Changing a nanobody against a DUF2845 protein

A tryptophan on one of the target's helices is the most distinctive residue of this site, which combines helices, strands and glycine-containing loops. The target is a DUF2845 domain-containing protein from Hyphomicrobiales, possibly just one domain of it, and the binder is a nanobody.

Target sequence: MLLAISAAWLGFKALRNLSRKQALTRRREELIGKYGQEVAEEILAGKVWQGMSEPQLLDSWGSPVEVGREVIRNKVKETWKYGQTGKNRFLNRVYLENGIVIGWKN

Starting binder: QVQLVEYGGGSVQAGGYLRLSCVASGSIGPLLYAGWYRQAPGKERELVASINNDGSTNYADSVKGRFTISRDNAKNTVYLQMNSLKPEDTAVYYCAAGFAGNFGDLYWGQGTQVTVSS

In silico complex, binder last:
């Protein structure tokens, strides 16, 4: 009885690991199709860089918790806020100008 | 889908040591942030130590020189080595983590009790 329970647990873990690997493979192939292998690898590593587009930032870090937006001197400036730890507390901010990442602050 | 589980809590005498582990499962993207937080009875939860994706660390003043945060990306595990423990370190310790692809929110473990007695 204990051996049968242990075998079922091991089988469940193996199936979950296979499903996760299949999802990672599909995501890798999707990103390569969108951006080519070099950019896809940067996104899969969770990187942010100057010149990165909004779709690439979404693919890298996902949706922000909050977006601040303002128009200054005919430019659209956005602050994408990530890693919320409290009511106005965020671990990271990514700054965009006209839809292009220009910098970030930790 | 992502789960964080803390290990290594327990009771120890003042001056002792413990090593906490936080094991993540179910993530698709790499770890971008991990932190250890603690909450003593009647107090607000406070940051103890954190580590960013670039490896930079931050520590609460009360634990500097005594605690060390580290990570093992191959095992999706974050550690907190706690040396020279004091009764004031008694708290429930929580792991928090943020992952690429879903860094808008943090994931939190259920917590592990650390008790330091004189």
């Amino acid at each position: 009885m204990l051996l049968a329970i242990s075998a079922a647990w091991l089988g469940f873990k193996a199936l979950r690991n296979l499903s996760r690997k299949q999802a990672l493979t599909r995501r890798r192939e999707e990103l390569i199709g969108k951006y080519g292998q070099e950019v896809a690898e940067e996104i899969l590593a969770g990187k942010v860089w100057q010149g990165m587009s909004e779709p690439q930032l979404l693919d890298s870090w996902g949706s922000p918790v909050e977006v601040g937006r303002e128009v200054i001197r005919n430019k659209v400036k956005e602050t994408w806020k990530y890693g919320q730890t409290g009511k106005n507390r965020f671990l990271n901010r990514v700054y965009l100008e006209n839809g292009i990442v220009i910098g970030w602050k930790n | 889908q992502v789960q964080l589980v803390e290990y290594g809590g327990g009771s120890v005498q003042a001056g002792g040591y413990l090593r906490l582990s936080c094991v993540a499962s179910g993530s698709i993207g790499p770890l971008l942030y991990a932190g250890w937080y603690r909450q003593a009875p009647g107090k607000e939860r406070e940051l103890v130590a954190s580590i960013n994706n670039d490896g930079s660390t931050n520590y609460a003043d009360s634990v500097k020189g005594r605690f060390t945060i580290s990570r093992d990306n191959a095992k999706n595990t974050v550690y907190l080595q706690m040396n020279s423990l004091k009764p004031e370190d008694t708290a429930v310790y929580y792991c928090a983590a943020g992952f690429a692809g879903n860094f808008g929110d943090l994931y939190w473990g259920q917590g592990t009790q650390v008790t330091v007695s004189s």

All structures and outcomes here were computed with a predictive model, and none was measured. Numbering is sequential along each chain, with no antibody scheme applied. Every change was made in the binder, and each variant was built on and compared with the best design so far, called the parent.

At the start, the binder's CDR1 placed P30 against target L44 and A45, L32 against target G46 and W61, and Y33 against target L91. In CDR3, binder G101, N102 and F103 made backbone hydrogen bonds to target S60, W61 and G83. Binder F103 also packed against target W61, Y82 and N92, and binder L106 against target G83 and L91.

Changing I to A at position 28 and G to L at position 104 was expected to weaken binding greatly. The variant could not be placed reliably on the target. Binder G104 had lain close to target W61, S63, V65 and Y82 through Q84, where a leucine may not fit, though shortening I28 near target L24 could also have mattered.

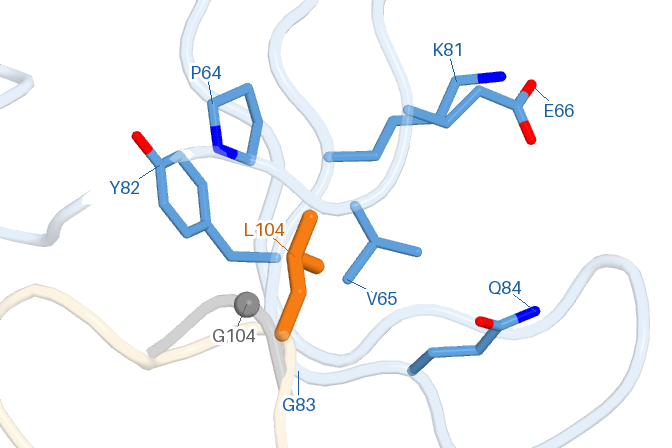
G to L at position 104, laid onto the parent's pose near target V65, Y82 and G83, with the old side chain gray, the new one orange and target residues blue. Each close-up shows one of several predicted models, with close polar atoms joined by dashes; the discussion ignores those that don't recur across predictions.

Carrying I to V at position 28 and N to V at position 102, the binder formed a weaker predicted interaction than the parent. Position 28 lost its light touch on target L24, and position 102 lost its backbone hydrogen bond to target W61. Valine branches close to the main chain and may have shifted CDR3 out of its bonding geometry.

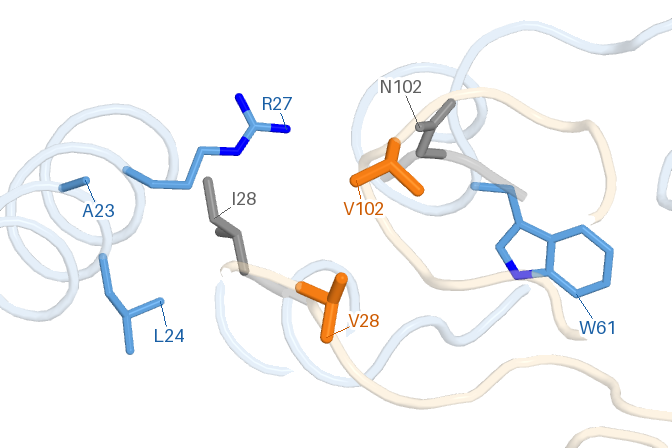
I to V at position 28 and N to V at position 102, with target L24, R27 and W61.

The binder with N to G at position 102 and F to Y at position 103 underperformed the parent in the prediction. Both original residues had bonded to the backbone of target W61, but the variant's placement was too uncertain to show what became of those bonds. Glycine may have loosened the loop.

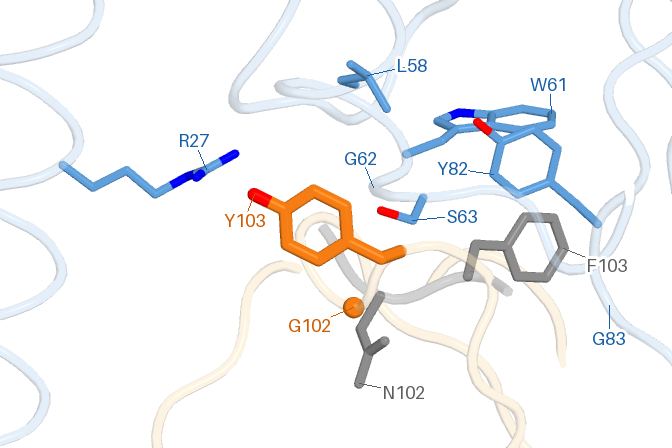
N to G at position 102 and F to Y at position 103, laid onto the parent's pose by target W61, Y82 and G83.

Changing N to L at position 53 and F to Y at position 103 was expected to improve binding. In CDR2, L53 packed against target G46, which asparagine had only grazed; a glycine leaves exposed backbone for a nonpolar side chain to cover. Binder Y103 kept the phenylalanine's contacts, added packing on target G83 and gained a hydrogen bond to target N92, as its hydroxyl allows. Either change could have helped, and both passed into the new parent.

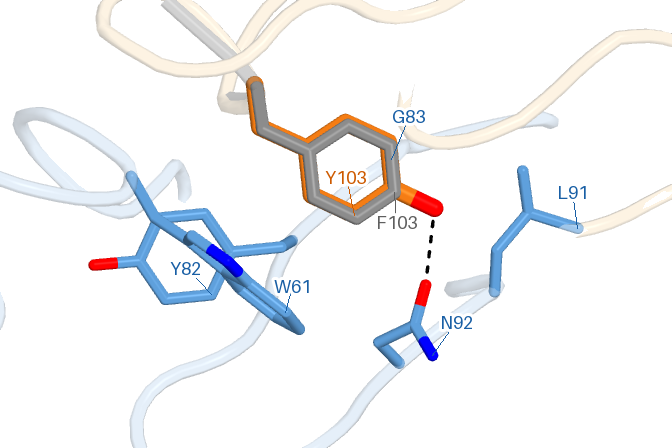
F to Y at position 103, with target W61, Y82, G83 and N92.

With Y to F at position 103 and G to S at position 104, the modelled interaction was weaker than the parent's. The ring stayed packed and reached target L91, but the hydrogen bond to target N92 was gone. Binder S104, like the glycine, only brushed the target around S63 and G83, offering no evident compensation.

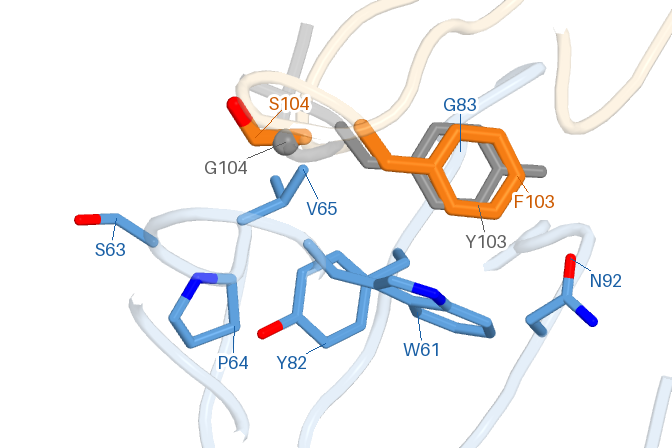
Y to F at position 103 and G to S at position 104, with target S63, Y82, G83 and N92.

The binder with I to T at position 28 and L to N at position 106 was predicted to fall far short of the parent. No dependable pose emerged. In the parent, I28 packed on target L24, while L106 covered target G83, Q84, T85 and L91. Polar replacements probably served both leucine-containing patches poorly.

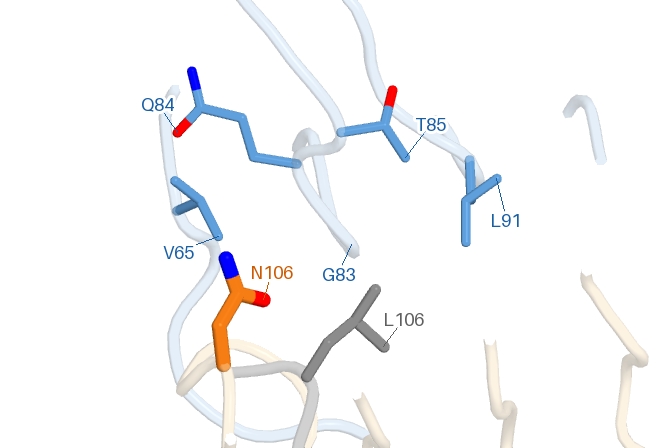
L to N at position 106, with target G83, Q84, T85 and L91.

Changing Y to E at position 33 and N to D at position 102 was expected to weaken binding sharply. The binding mode became uncertain. Glutamate replaced a ring that had rested on target L91, and aspartate put a charge beside target W61. Carboxylates are costly to withdraw from water without a positive partner, which may explain the loss.

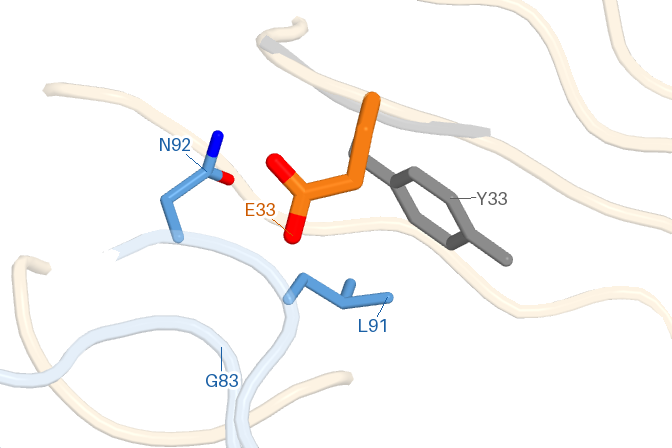
Y to E at position 33, laid onto the parent's pose near target L91 and N92.

Carrying A to Q at position 100 and N to E at position 102, the binder made a weaker predicted interaction than the parent. Where alanine had made little contact, Q100 hydrogen-bonded to the backbone of target I43 and packed on target L44 and S60. Binder L53 and G104 also gained contacts. However, position 102 lost its bond to target W61, and binder I28 and P30 lost their packing, so the gains seem to have come at the expense of CDR1.

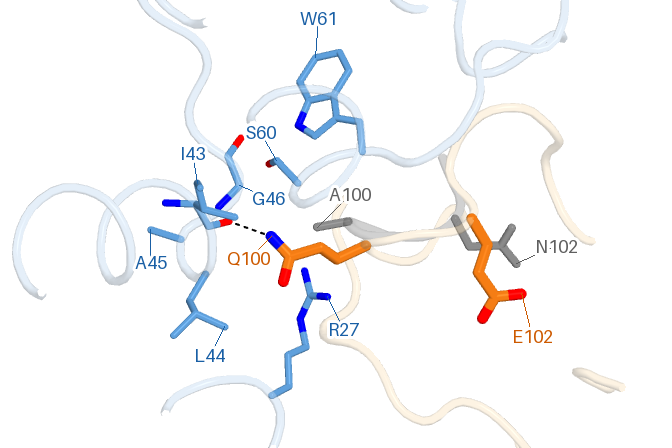
A to Q at position 100 and N to E at position 102, with target I43, L44, S60 and W61.

The binder with P to G at position 30 and G to S at position 104 underperformed the parent in the model. This time S104 hydrogen-bonded to the backbone of target S63, G83 and Q84. Binder G30, however, gave up proline's packing on target L44 and A45. Lost nonpolar contact and a floppier CDR1 may have outweighed the new bonds.

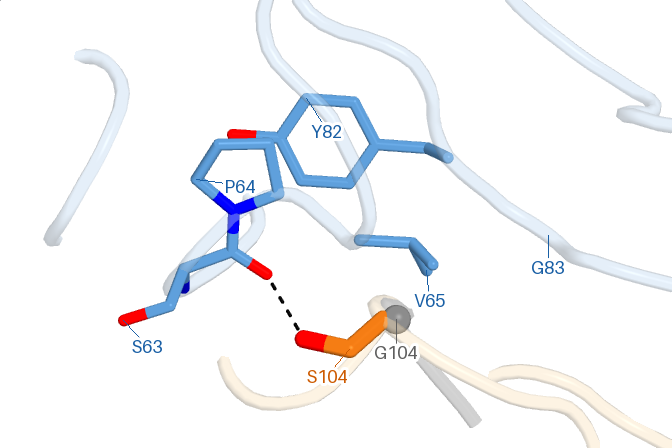
G to S at position 104, with target S63, V65 and G83.

Changing P to G at position 30 and Y to F at position 103 was expected to weaken binding. Binder G30 had no lasting contact with the target, and F103 packed on target L91 but no longer engaged target N92. Binder G104 gained a backbone bond to target G83, apparently too little to offset those losses.

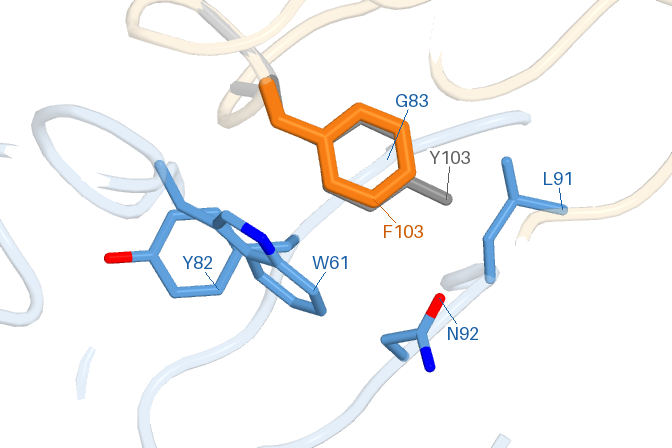
Y to F at position 103, with target W61, Y82, L91 and N92.

With Y to F at position 103 and L to Y at position 106, the computed interaction was much weaker than the parent's. The pose could not be trusted. Since F103 had docked well in other designs, suspicion falls on Y106, whose long, rigid ring may not fit where leucine lay against target G83 and L91.

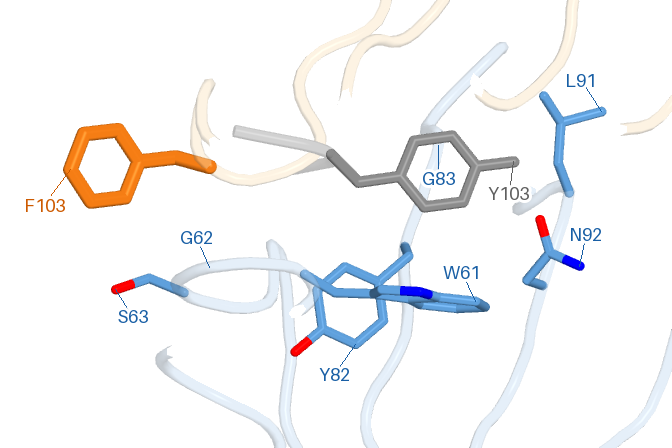
Y to F at position 103, laid onto the parent's pose among target W61, Y82 and N92.

The binder with G to L at position 101 and L to F at position 106 was predicted to bind far less well than the parent. Binder L101 gained packing on target R27 and L44, while F106 kept most of leucine's contacts but lost target Q84. Meanwhile, positions 101 and 102 lost their backbone bonds to target W61, and Y103 lost its bond to target G83. The added bulk seems to have pried CDR3 away from the target's main chain.

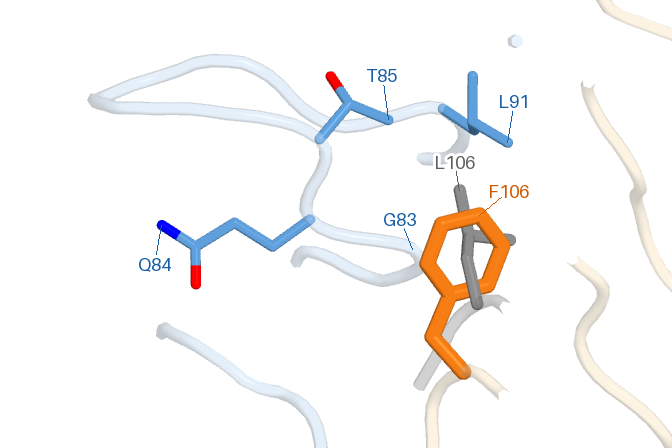
L to F at position 106, with target G83, Q84, T85 and L91.

Changing Y to N at position 33 and Y to D at position 103 was expected to weaken binding severely. The model settled on no convincing arrangement. One lost ring had covered target L91 and the other had lain against target W61 and Y82, surfaces that short polar side chains would probably leave bare.

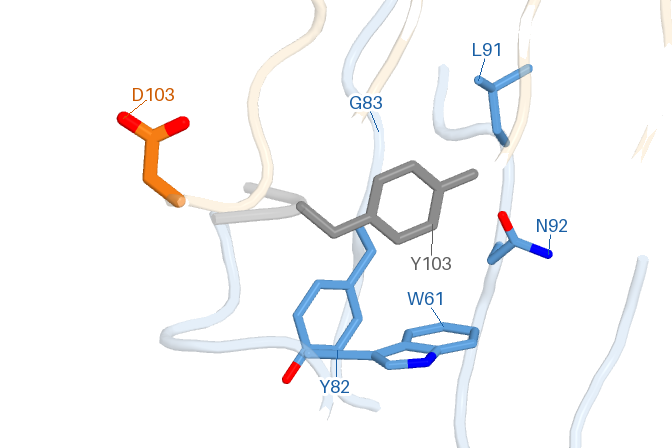
Y to D at position 103, laid onto the parent's pose beside target W61, Y82 and N92.

Carrying Y to W at position 33 and G to L at position 101, the binder formed a stronger predicted interaction than the parent. W33 still rested on target L91, now with a broader ring. Binder L101 packed on target R27, whose long stem offers nonpolar surface, and kept the backbone bonds to target S60 and W61. Leucine could thus fit here, which suggests that F106, alone or in combination, had caused the earlier disruption. Both changes were carried into the new parent.

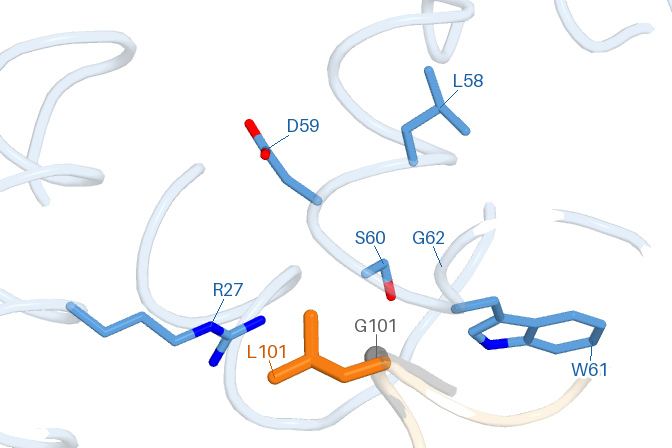
G to L at position 101, with target R27, S60 and W61.

The binder with W to Y at position 33 and Y to F at position 103 underperformed this parent in the prediction. Both rings still packed on the target, and binder L106 gained contact with target T85. But the hydrogen bond to target N92 disappeared, as did the packing of binder L53 on target G46, and either loss may have counted.

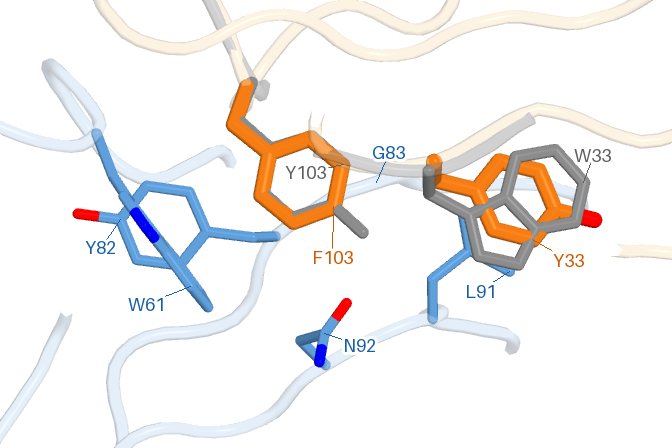
W to Y at position 33 and Y to F at position 103, with target W61, L91 and N92.

Changing S to L at position 27 and Y to W at position 103 was expected to weaken binding greatly. Binder L27 only grazed target R20, to which the serine's backbone had bonded, and binder P30 lost its packing on target L44. W103 packed widely but made no hydrogen bond to target N92 or the backbone of target W61. The larger ring may have displaced the loop.

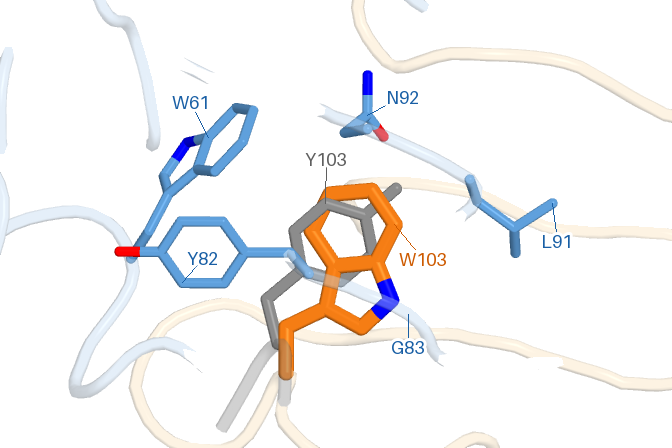
Y to W at position 103, with target W61, Y82, G83 and N92.

With I to M at position 28 and Y to T at position 103, the modelled interaction was far weaker than the parent's. No reliable complex was obtained. Threonine has a hydroxyl but probably lacks the reach to bridge target W61, Y82 and N92 as tyrosine did. The effect of methionine near target L24 could not be separated.

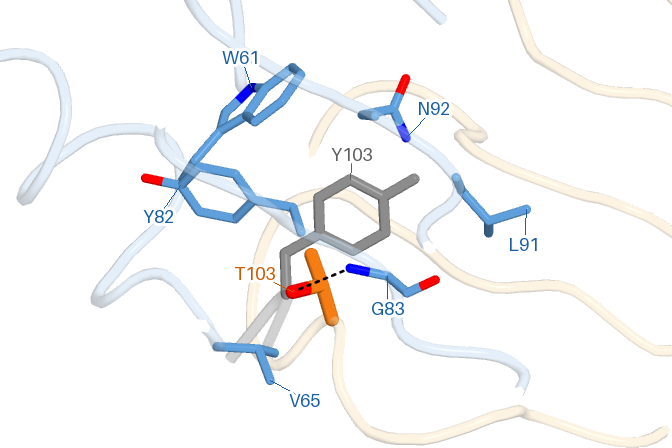
Y to T at position 103, with target W61, Y82 and N92.

The binder with I to Y at position 28 and L to I at position 53 was predicted to trail the parent by a wide margin. Its position on the target was unresolved. Tyrosine may have been too bulky where I28 met target L24, or isoleucine's earlier branch may have sat poorly on target G46.

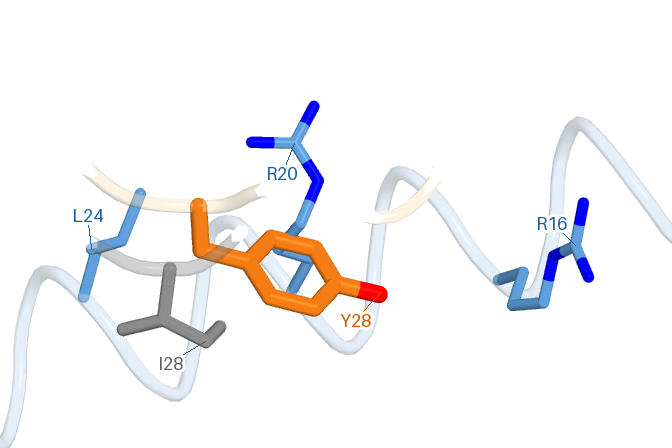
I to Y at position 28, laid onto the parent's pose near target R20 and L24.

Changing P to V at position 30 and D to N at position 105 was expected to improve binding. V30 touched target L44, A45 and G46 only lightly, where proline had packed on the first two. Binder N105 brushed target V65 and Q84, whereas aspartate had made no lasting contact. These contacts do not explain the gain, though removing a charge beside the interface may have helped. Both changes were kept.

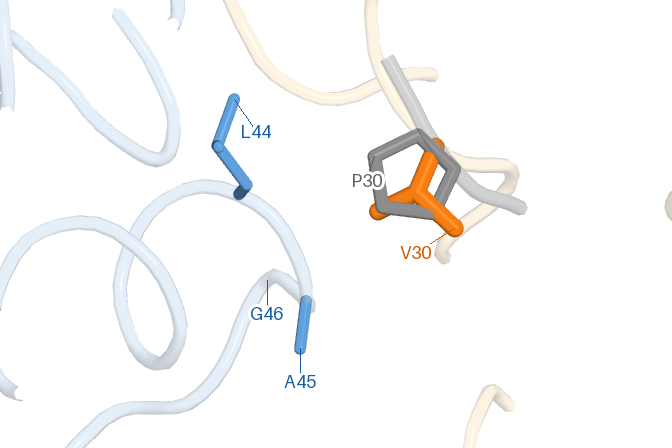
P to V at position 30, with target L44, A45 and G46.

That variant was the best overall, with a confidently modelled interface and far better predicted binding than the start. It carried V30, W33, L53, L101, Y103 and N105.

Final binder: QVQLVEYGGGSVQAGGYLRLSCVASGSIGVLLWAGWYRQAPGKERELVASINLDGSTNYADSVKGRFTISRDNAKNTVYLQMNSLKPEDTAVYYCAAGFALNYGNLYWGQGTQVTVSS

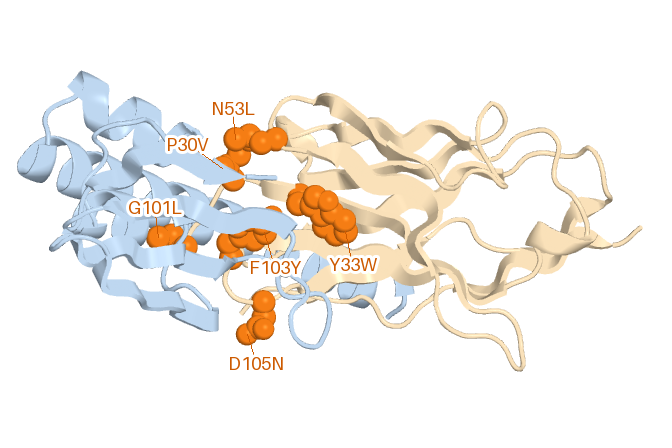
The whole final complex, with the target pale blue, the binder pale orange and the side chains that differ from the start as orange spheres.

Because changes came in pairs, preferences at single positions remain inferences. The predictions favor a CDR3 whose backbone bonds to target S60, W61, G83 and Q84 through binder positions 101, 103 and 104. At its centre they favor tyrosine at 103, with a ring for target W61 and Y82 and a hydroxyl for target N92. Around it they favor nonpolar cover: tryptophan at 33 and leucine at 106 on target L91, leucines at 32 and 53 on target G46, and leucine at 101 on target R27. Valine at 30 with neutral asparagine at 105 was also favored.

The predictions argue against short polar residues at binder positions 33, 103 and 106, rings at 106, tryptophan at 103 and glycine at 30. Every variant that replaced binder I28, N102 or G104 also fared worse. Above all, they favor added packing that leaves the backbone hydrogen bonds of CDR3 in place.